The target is the TrpR like protein, YerC/YecD, from Candidatus Curtissbacteria.

Target sequence: MSRVSKKVLNRQIEEQMFETLWESVSQVKNKEDVKLFLGDLLSPVERIMVAKRLAIAVMLLKGHNYETIIDILRVSNETISKIALALRLNRGYKIAIDKIIRSEAGRQFWQDIENLLYRMSSPGKVFLPDEVVTYRLGHNKKKTLL

Starting minibinder sequence: MDKIEVLKELEKAFKKYVDNGFKSEEAEEEFFGKLELVEEFVDDKDVEEFLLDLFAAESKEEAYKYFEKFKKKVLKNN

This is the structural model for those sequences.
């Protein structure tokens, strides 16, 4: 008896928790507030994992092969395959990436990402969203990136 | 949870992950899982610095140096 009543109440609470999450993400508008929010919400491990998944999606949409993605992002083939499948079957990554490109601020951010990816075919810094430096192994194996 | 014990488990997972060139999904899952346990004993910025250094490492030897630097920070945070 009590589990049926408690289960129904817990489901309503769970639904409201997800609605709060969706609404919170949709209402935090500027980059600095997003950094603060996600910095509190997610652990360092969670943040790098989700950031890598987005970077994989971006690189796949730009036509980079798996070998390049593995070398630059230090991810497994299986992880890339999961993201590639999601890109093929679902719309979530494309919606977010399209919105980044369409926004005025996002166009500049996207151009910075593309410049970083382009520079990865030459000596120097590689993919870094902010103050972080990523360095590619095996630079002499790359001829052109774009 | 015992900090020393968790750190030893993290080191085992780290070696598997790095020695496979970051290509093993199983080693990746084990490494990040153990790292989440260690997060309780260090500042978030130290975990972030370690991960960024690790994935920027140009060699296995460099990756091991970054891990030793991180391990010292975990141990000093008593």
């Amino acid at each position: 008896m009590s589990r049926v009543s408690k289960k129904v109440l817990n489901r309503q609470i769970e639904e409201q928790m997800f609605e709060t999450l969706w609404e919170s993400v949709s209402q935090v508008k500027n980059k600095e507030d997003v950094k603060l929010f996600l910095g509190d919400l997610l652990s360092p491990v969670e943040r790098i994992m989700v950031a890598k998944r987005l970077a994989i999606a971006v690189m796949l949409l730009k036509g980079h092969n798996y070998e390049t993605i593995i070398d630059i992002l230090r991810v497994s083939n299986e992880t890339i395959s999961k993201i590639a499948l999601a890109l093929r079957l679902n719309r979530g990554y494309k919606i977010a990436i399209d919105k980044i490109i369409r926004s005025e601020a996002g166009r500049q951010f996207w151009q910075d990402i593309e410049n970083l990816l382009y520079r990865m075919s030459s000596p120097g810094k590689v993919f870094l969203p902010d103050e972080v430096v990523t360095y590619r192994l095996g630079h002499n194996k790359k001829k052109t990136l774009l | 949870m015992d900090k020393i014990e968790v750190l030893k488990e993290l080191e085992k997972a780290f070696k598997k992950y790095v020695d496979n060139g970051f290509k093993s999904e199983e080693a990746e899952e084990e490494f990040f899982g153990k790292l989440e346990l260690v997060e309780e004993f260090v500042d978030d910025k130290d975990v972030e610095e370690f991960l960024l250094d690790l994935f920027a490492a140009e060699s296995k030897e460099e990756a091991y140096k970054y891990f030793e630097k991180f391990k010292k920070k975990v141990l000093k945070n008593n």

All structures and binding outcomes here are computed predictions, with no experiment behind them.

## Mutant 1: K23R

Q: Is the K23R mutant predicted to bind the target worse than the starting design?

A: No, better, and it becomes the reference for what follows. The starting design cannot be placed on the target with confidence. In the mutant, the binder's loop residue Arg23 forms salt bridges with target Glu67 and Asp71 and rests against Ile70. Lysine is also positive, but arginine's broad guanidinium group may bridge the acids more readily.

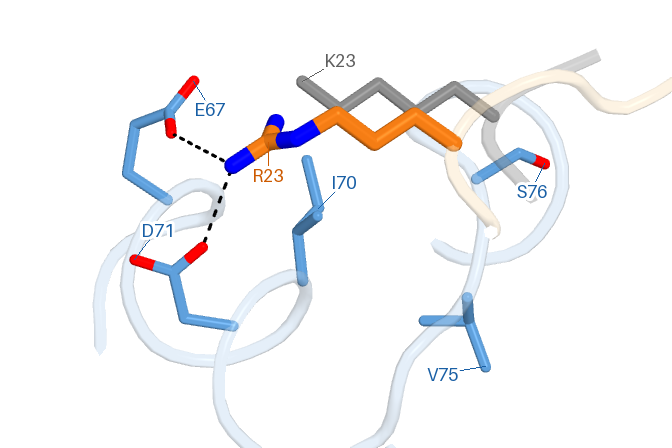
K23R near target Glu67, Ile70 and Asp71, with the old side chain gray, the new one orange and target residues blue. The close-ups each come from a single predicted structure, whose polar contacts are dashed; the discussion ignores those that don't recur across predictions.

## Mutant 2: F22W+E25D+E36K

Q: Is complex formation predicted to be favoured or disfavoured by F22W+E25D+E36K?

A: Favoured, and all three substitutions enter the reference. On binder helix 2, Lys36 turns a like-charge encounter with target Glu46 into a salt bridge. Asp25 gains hydrogen bonds to target Ser76 and the Glu78 backbone, though it remains near Glu78's negative charge, and binder positions 25 and 29 lose their salt bridges to target Lys82. Loop residue Trp22 lies against target Arg74, as phenylalanine does. The charge reversal is a plausible contributor, but the credit cannot be divided.

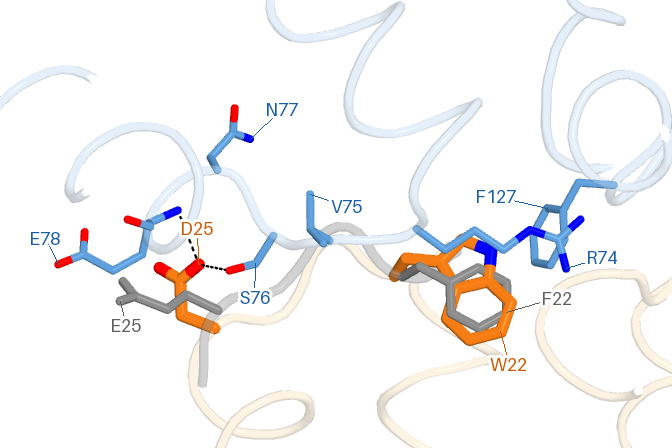
E25D and F22W near target Arg74, Ser76 and Glu78, with the old binder laid onto the new pose.

## Mutant 3: K36E+E39Q+A57I

Q: How does K36E+E39Q+A57I rate for predicted binding?

A: Harmful, most likely. Binder Glu36 again faces target Glu46 with the same charge, while Gln39 keeps glutamate's contacts with target Ser43 and Val45. The backbone of binder loop residue 57 switches its hydrogen bond from target Arg74 to Thr134, and the pose shifts. Repulsion may contribute, although it is not tested alone.

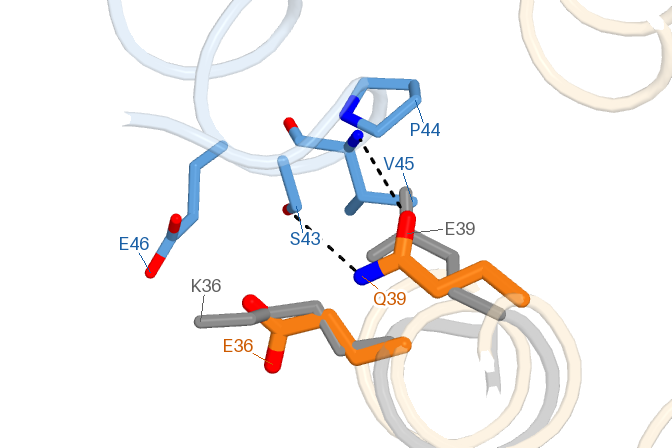
E39Q and K36E beside target Ser43, Val45 and Glu46.

## Mutant 4: S24D

Q: Is the S24D mutant expected to bind worse?

A: No, better, so Asp24 joins the reference. In this binder loop, serine only grazes target Ser76, and aspartate makes no lasting contact. Nearby, binder Trp22 gains a backbone-to-backbone hydrogen bond with Ser76, suggesting an indirect effect through the loop's shape.

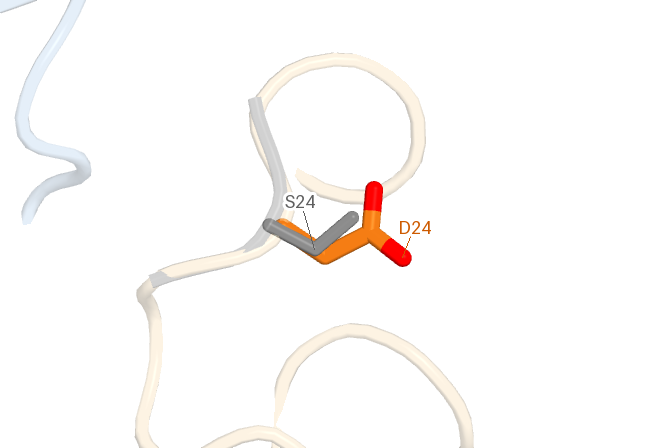
S24D, with no target residue close enough to be drawn.

## Mutant 5: D25P+E39L+E58D

Q: Does D25P+E39L+E58D favour or disfavour the modelled complex?

A: It strongly disfavours it, leaving no reliable pose. Proline cannot reproduce the side-chain hydrogen bonding of binder Asp25 around target Ser76 and Glu78, nor can leucine replace that of binder Glu39 at target Ser43 and Val45. Binder Glu58 only brushes target Phe127 in the reference, so the helix 2 substitutions are the likelier causes.

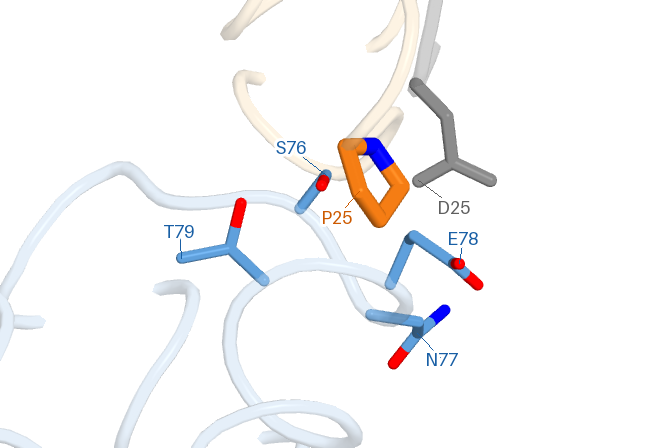
D25P near target Ser76 and Glu78, with the mutant laid onto the earlier design's pose.

## Mutant 6: F32M+K36V+A57S

Q: How should F32M+K36V+A57S be rated for predicted binding?

A: Very harmful, most likely. Binder Val36 still touches target Val45 but gives up the salt bridge and packing with Glu46. On the same helix, Met32 meets target Met49 with a flexible chain in place of a flat ring. Binder Ser57 retains the backbone bond to target Arg74. The lost charge pair and the lost ring could both matter.

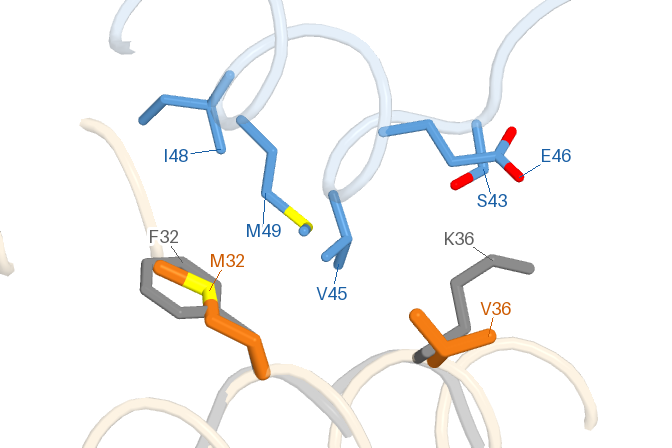
K36V and F32M near target Val45, Glu46 and Met49.

## Mutant 7: E58K

Q: Is the E58K mutant going to bind worse, as modelled?

A: No, about equally, and the reference stays. This binder loop position goes from skimming target Phe127 to skimming Pro129, so its charge probably counts for little. Binder Phe55 gains a backbone hydrogen bond to target Arg74 without evident benefit.

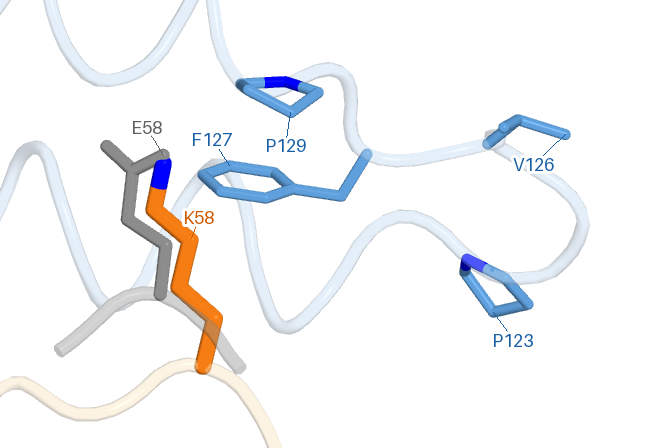
E58K near target Phe127 and Pro129.

## Mutant 8: S59R

Q: Is complex formation expected to be favoured or disfavoured by S59R?

A: Neither, and the substitution is not kept. Binder Ser59 has no stable partner, whereas arginine reaches from the loop to form a salt bridge with target Asp130. A peripheral charge pair may barely repay the cost of displacing water and ordering a long side chain.

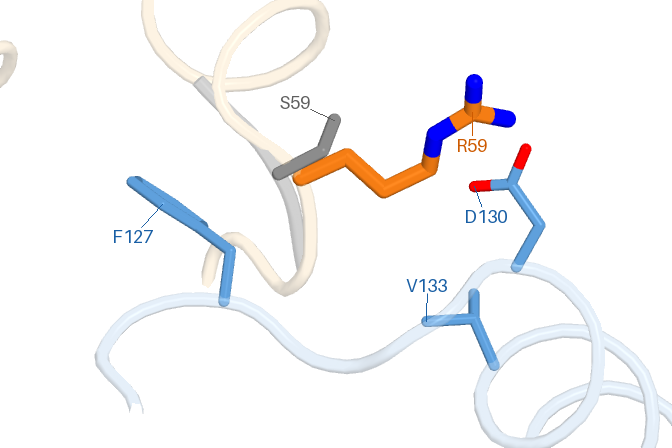
S59R near target Asp130, with the old binder laid onto the new pose.

## Mutant 9: A57S

Q: How does A57S rate for predicted binding?

A: Neutral, most likely, so alanine stays. Binder residue 57 bonds to target Arg74 through its backbone, which serine does equally well. This suggests that the large drop in mutant 6 comes from F32M, K36V or both.

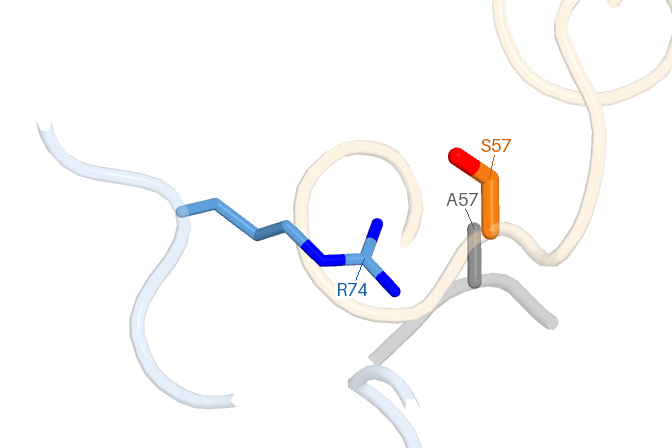
A57S beside target Arg74.

## Mutant 10: E28D

Q: Is the E28D mutant predicted to bind worse?

A: Yes, much worse. From binder helix 2, Glu28 packs against target Val75 and Ser76 and hydrogen bonds to Thr79 and to both the backbone and side chain of Ser76. Aspartate holds none of these steadily here, and binder Asp25 loses its bond to the target's Glu78 backbone. The charge is unchanged, so glutamate's extra methylene appears important for the fit.

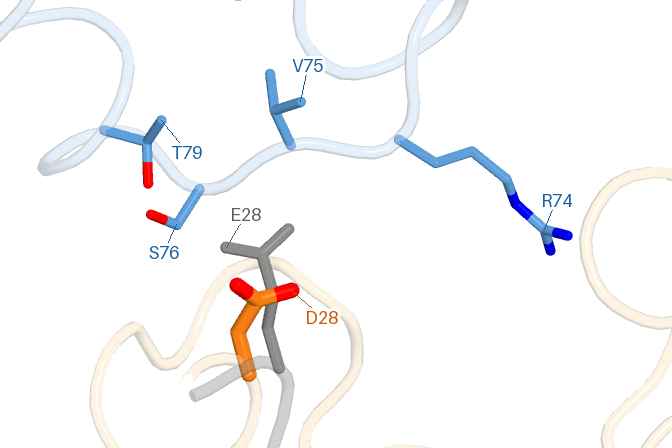
E28D beside target Val75, Ser76 and Thr79.

## Mutant 11: L35V+E48Y+A57L

Q: Is the modelled complex favoured or disfavoured by L35V+E48Y+A57L?

A: Heavily disfavoured, with no dependable pose remaining. In the reference, binder Leu35 on helix 2 contacts target Val45, Glu48 on helix 3 touches target Pro44 and pairs with Arg47, and Ala57 bonds to target Arg74. Tyrosine cannot form that salt bridge, valine is less comfortable in a helix, and leucine adds bulk to the loop. Any of these could contribute.

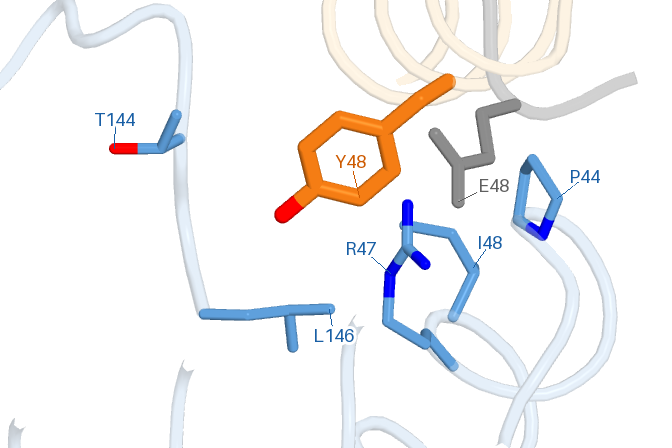
E48Y near target Pro44, Arg47 and Ile48.

## Mutant 12: D25E

Q: What rating does D25E earn for predicted binding?

A: Neutral, most likely, and Asp25 remains. Binder Glu25 still lies against target Glu78 but loses the hydrogen bonds to its backbone and to Ser76. The pose shifts, and binder Phe55 gains a backbone bond to target Arg74. Aspartate's bonds therefore seem dispensable, or at least replaceable.

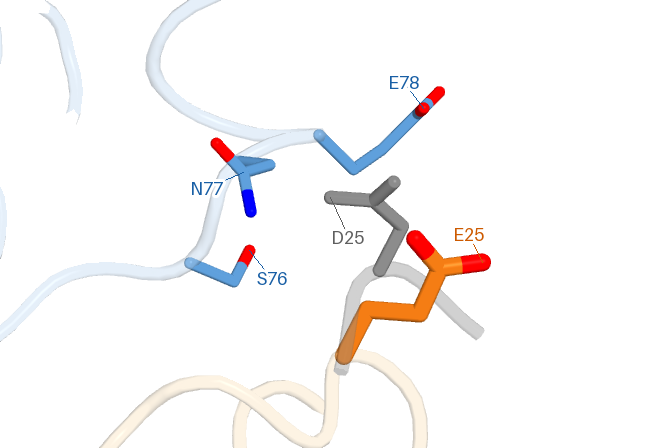
D25E near target Ser76, Asn77 and Glu78.

## Mutant 13: L51A

Q: Is the L51A mutant expected to bind worse?

A: Yes, far worse. Leu51, on binder helix 3, spans target Val45 and Ile48. Alanine reaches only Ile48, and binder Phe55 loses its own contact with that residue. The smaller side chain probably leaves a gap in a hydrophobic cluster.

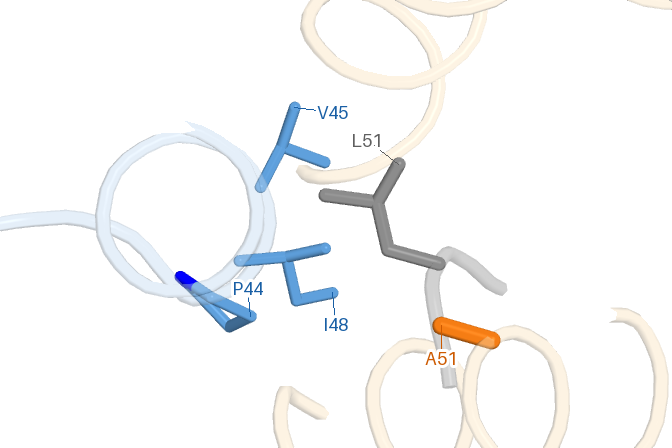
L51A beside target Pro44, Val45 and Ile48.

## Mutant 14: L35A+A56G+E58K

Q: Is complex formation predicted to be favoured or disfavoured by L35A+A56G+E58K?

A: Favoured, and the reference takes all three substitutions. Binder Ala35 largely withdraws from target Val45, Gly56 on helix 3 grazes target Arg74 just as alanine does, and Lys58 has no regular partner. Binder Phe55 gains its backbone bond to Arg74, while Trp22 loses its bond to target Ser76. These contacts do not explain the gain. Since E58K alone is neutral, L35A, A56G or the combination is presumably responsible.

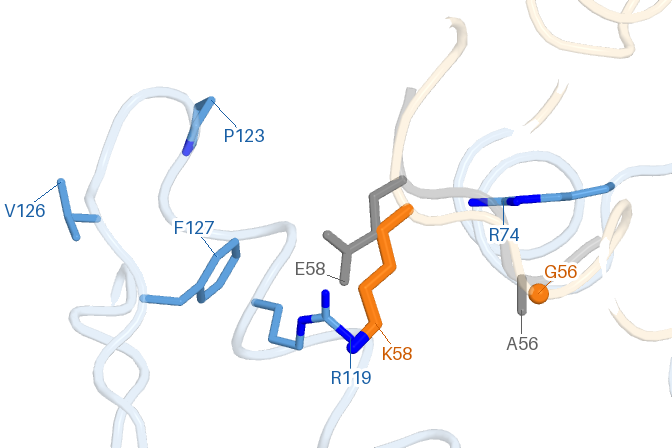
E58K and A56G near target Arg74 and Phe127.

## Mutant 15: F55W

Q: How does F55W rate for predicted binding?

A: Harmful, most likely. Phe55, on binder helix 3, nestles against target Ile48, Lys52 and Arg74. Tryptophan loses that packing, although it keeps the backbone bond to Arg74 and adds one to the target's Ile72 backbone. Binder Leu54 also gains a backbone bond to Arg74. The larger ring seems to fit poorly, and the new bonds do not make up for it.

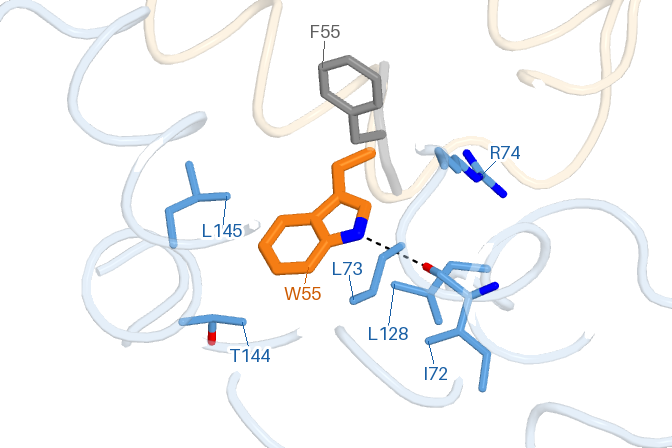
F55W near target Ile72 and Arg74, with the old binder laid onto the new pose.

## Mutant 16: W22Y+E48W+A57P

Q: Is the W22Y+E48W+A57P mutant predicted to bind worse?

A: Yes, by a wide margin, and the pose shifts. Binder Tyr22 stays against target Arg74. Binder Trp48 spreads over target Pro44, Arg47 and Ile48 but forfeits the salt bridge to Arg47. Binder Pro57 loses the backbone bond to Arg74, perhaps because proline constrains the loop. The lost polar contacts are plausible causes, though neither is isolated.

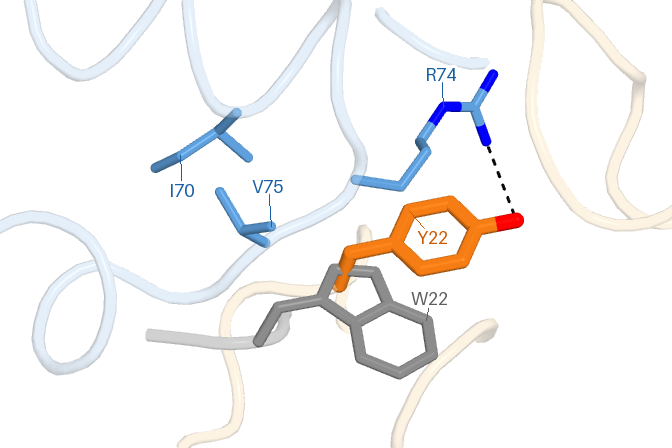
W22Y beside target Ile70, Arg74 and Val75.

## Mutant 17: E28D+L54F+F55Y

Q: Does E28D+L54F+F55Y favour or disfavour the modelled complex?

A: It disfavours it greatly. In a shifted pose, binder Asp28 manages the hydrogen bonds to target Ser76 and Thr79 but misses Val75. On binder helix 3, Phe54 gains a backbone bond to target Arg74, and Tyr55 keeps phenylalanine's contacts. E28D is the leading suspect, given mutant 10. The shorter acid may reach its partners here only at the expense of the overall fit.

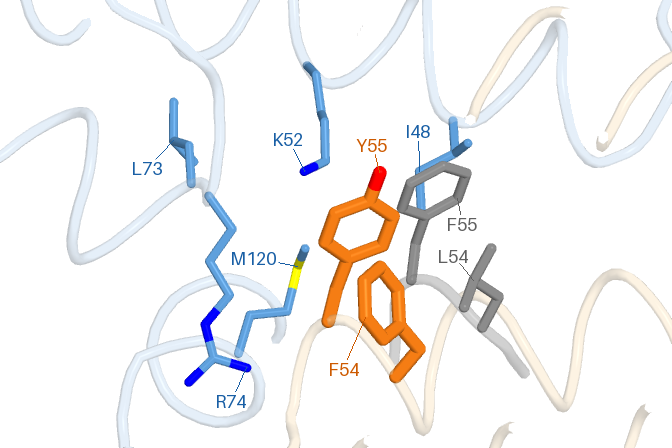
F55Y and L54F near target Ile48, Lys52 and Arg74.

## Mutant 18: E48D

Q: How should E48D be rated for predicted binding?

A: Neutral, most likely, so Glu48 stays. Binder Asp48 preserves both the packing against target Pro44 and the salt bridge with Arg47. Unlike position 28, this site tolerates a shorter acid, perhaps because its flexible arginine partner can adjust.

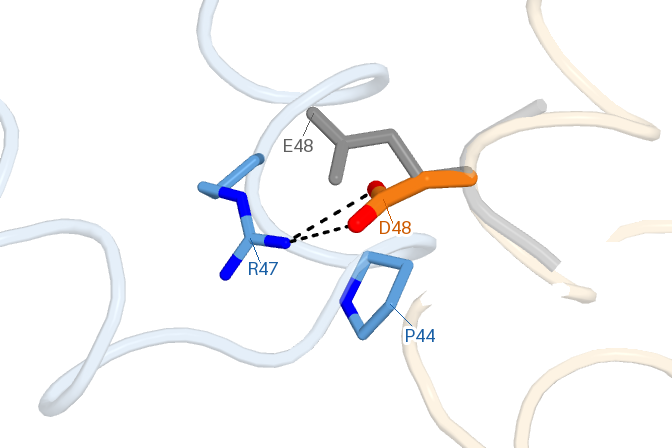
E48D beside target Pro44 and Arg47.

## Mutant 19: E39L

Q: Is the E39L mutant expected to bind worse?

A: Yes, worse. Binder Glu39 hydrogen bonds to target Ser43 and the Val45 backbone at the start of a target helix, whereas leucine merely rests on Pro44. Binder Lys36 also loses its salt bridge to target Glu46, and Glu28 its contact with target Val75. New contacts from binder Trp22 to target Ser76 and binder Phe32 to target Val45 do not compensate. This site appears to need a hydrogen-bond acceptor.

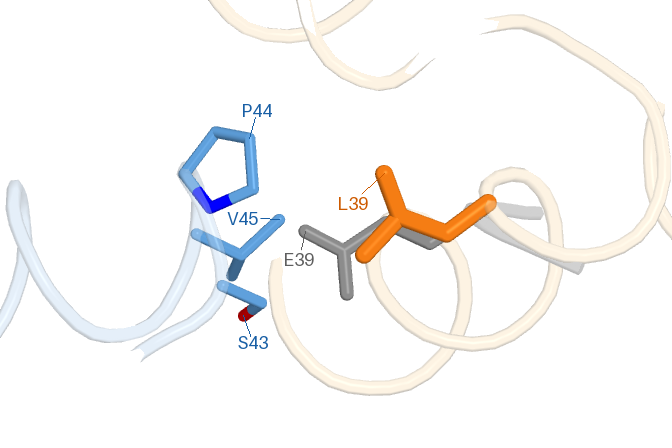
E39L beside target Ser43, Pro44 and Val45.

## The best design

Mutant 14 is the best overall and is predicted to bind far better than the start, with a confidently modelled interface. It carries F22W+K23R+S24D+E25D+L35A+E36K+A56G+E58K.

Final sequence: MDKIEVLKELEKAFKKYVDNGWRDDEAEEEFFGKAKLVEEFVDDKDVEEFLLDLFGAKSKEEAYKYFEKFKKKVLKNN

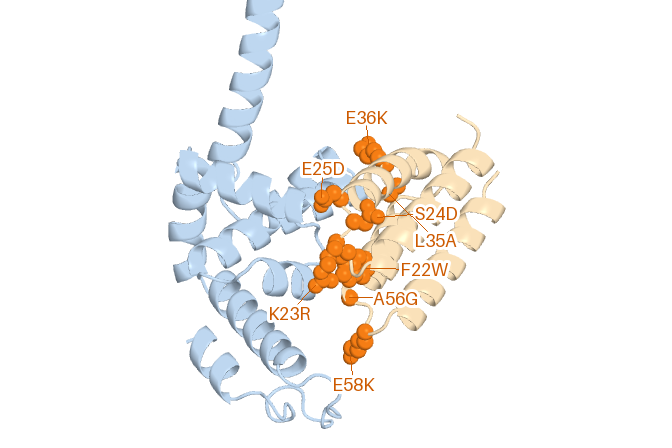
The whole final complex, with the target pale blue, the binder pale orange and side chains that differ from the start as orange spheres.

## What this target wants

The predictions favour a hydrophobic centre, with binder Leu51 and Phe55 covering target Val45 and Ile48, and binder Phe32 against target Met49. Around it they favour precisely placed polar groups: a full-length glutamate at binder position 28 for target Val75, Ser76 and Thr79, and an acceptor such as Glu39 for target Ser43 and the Val45 backbone.

Complementary charges complete the modelled interface. Binder Arg23 meets target Glu67 and Asp71, binder Lys36 meets target Glu46, and either acid at binder position 48 meets target Arg47. Target Arg74 lies against an aromatic ring at binder position 22 and bonds to the binder backbone at 55 and 57. Asp24 seems to help indirectly, while positions 58 and 59 tolerate the charge changes tried.

The predictions argue against shortening binder Glu28, shrinking Leu51, enlarging Phe55 to tryptophan or replacing Glu39 with leucine. Removing the charge pairs at 36 and 48, or placing a bulky residue or proline at 57, also looks risky, though that evidence comes only from combined substitutions.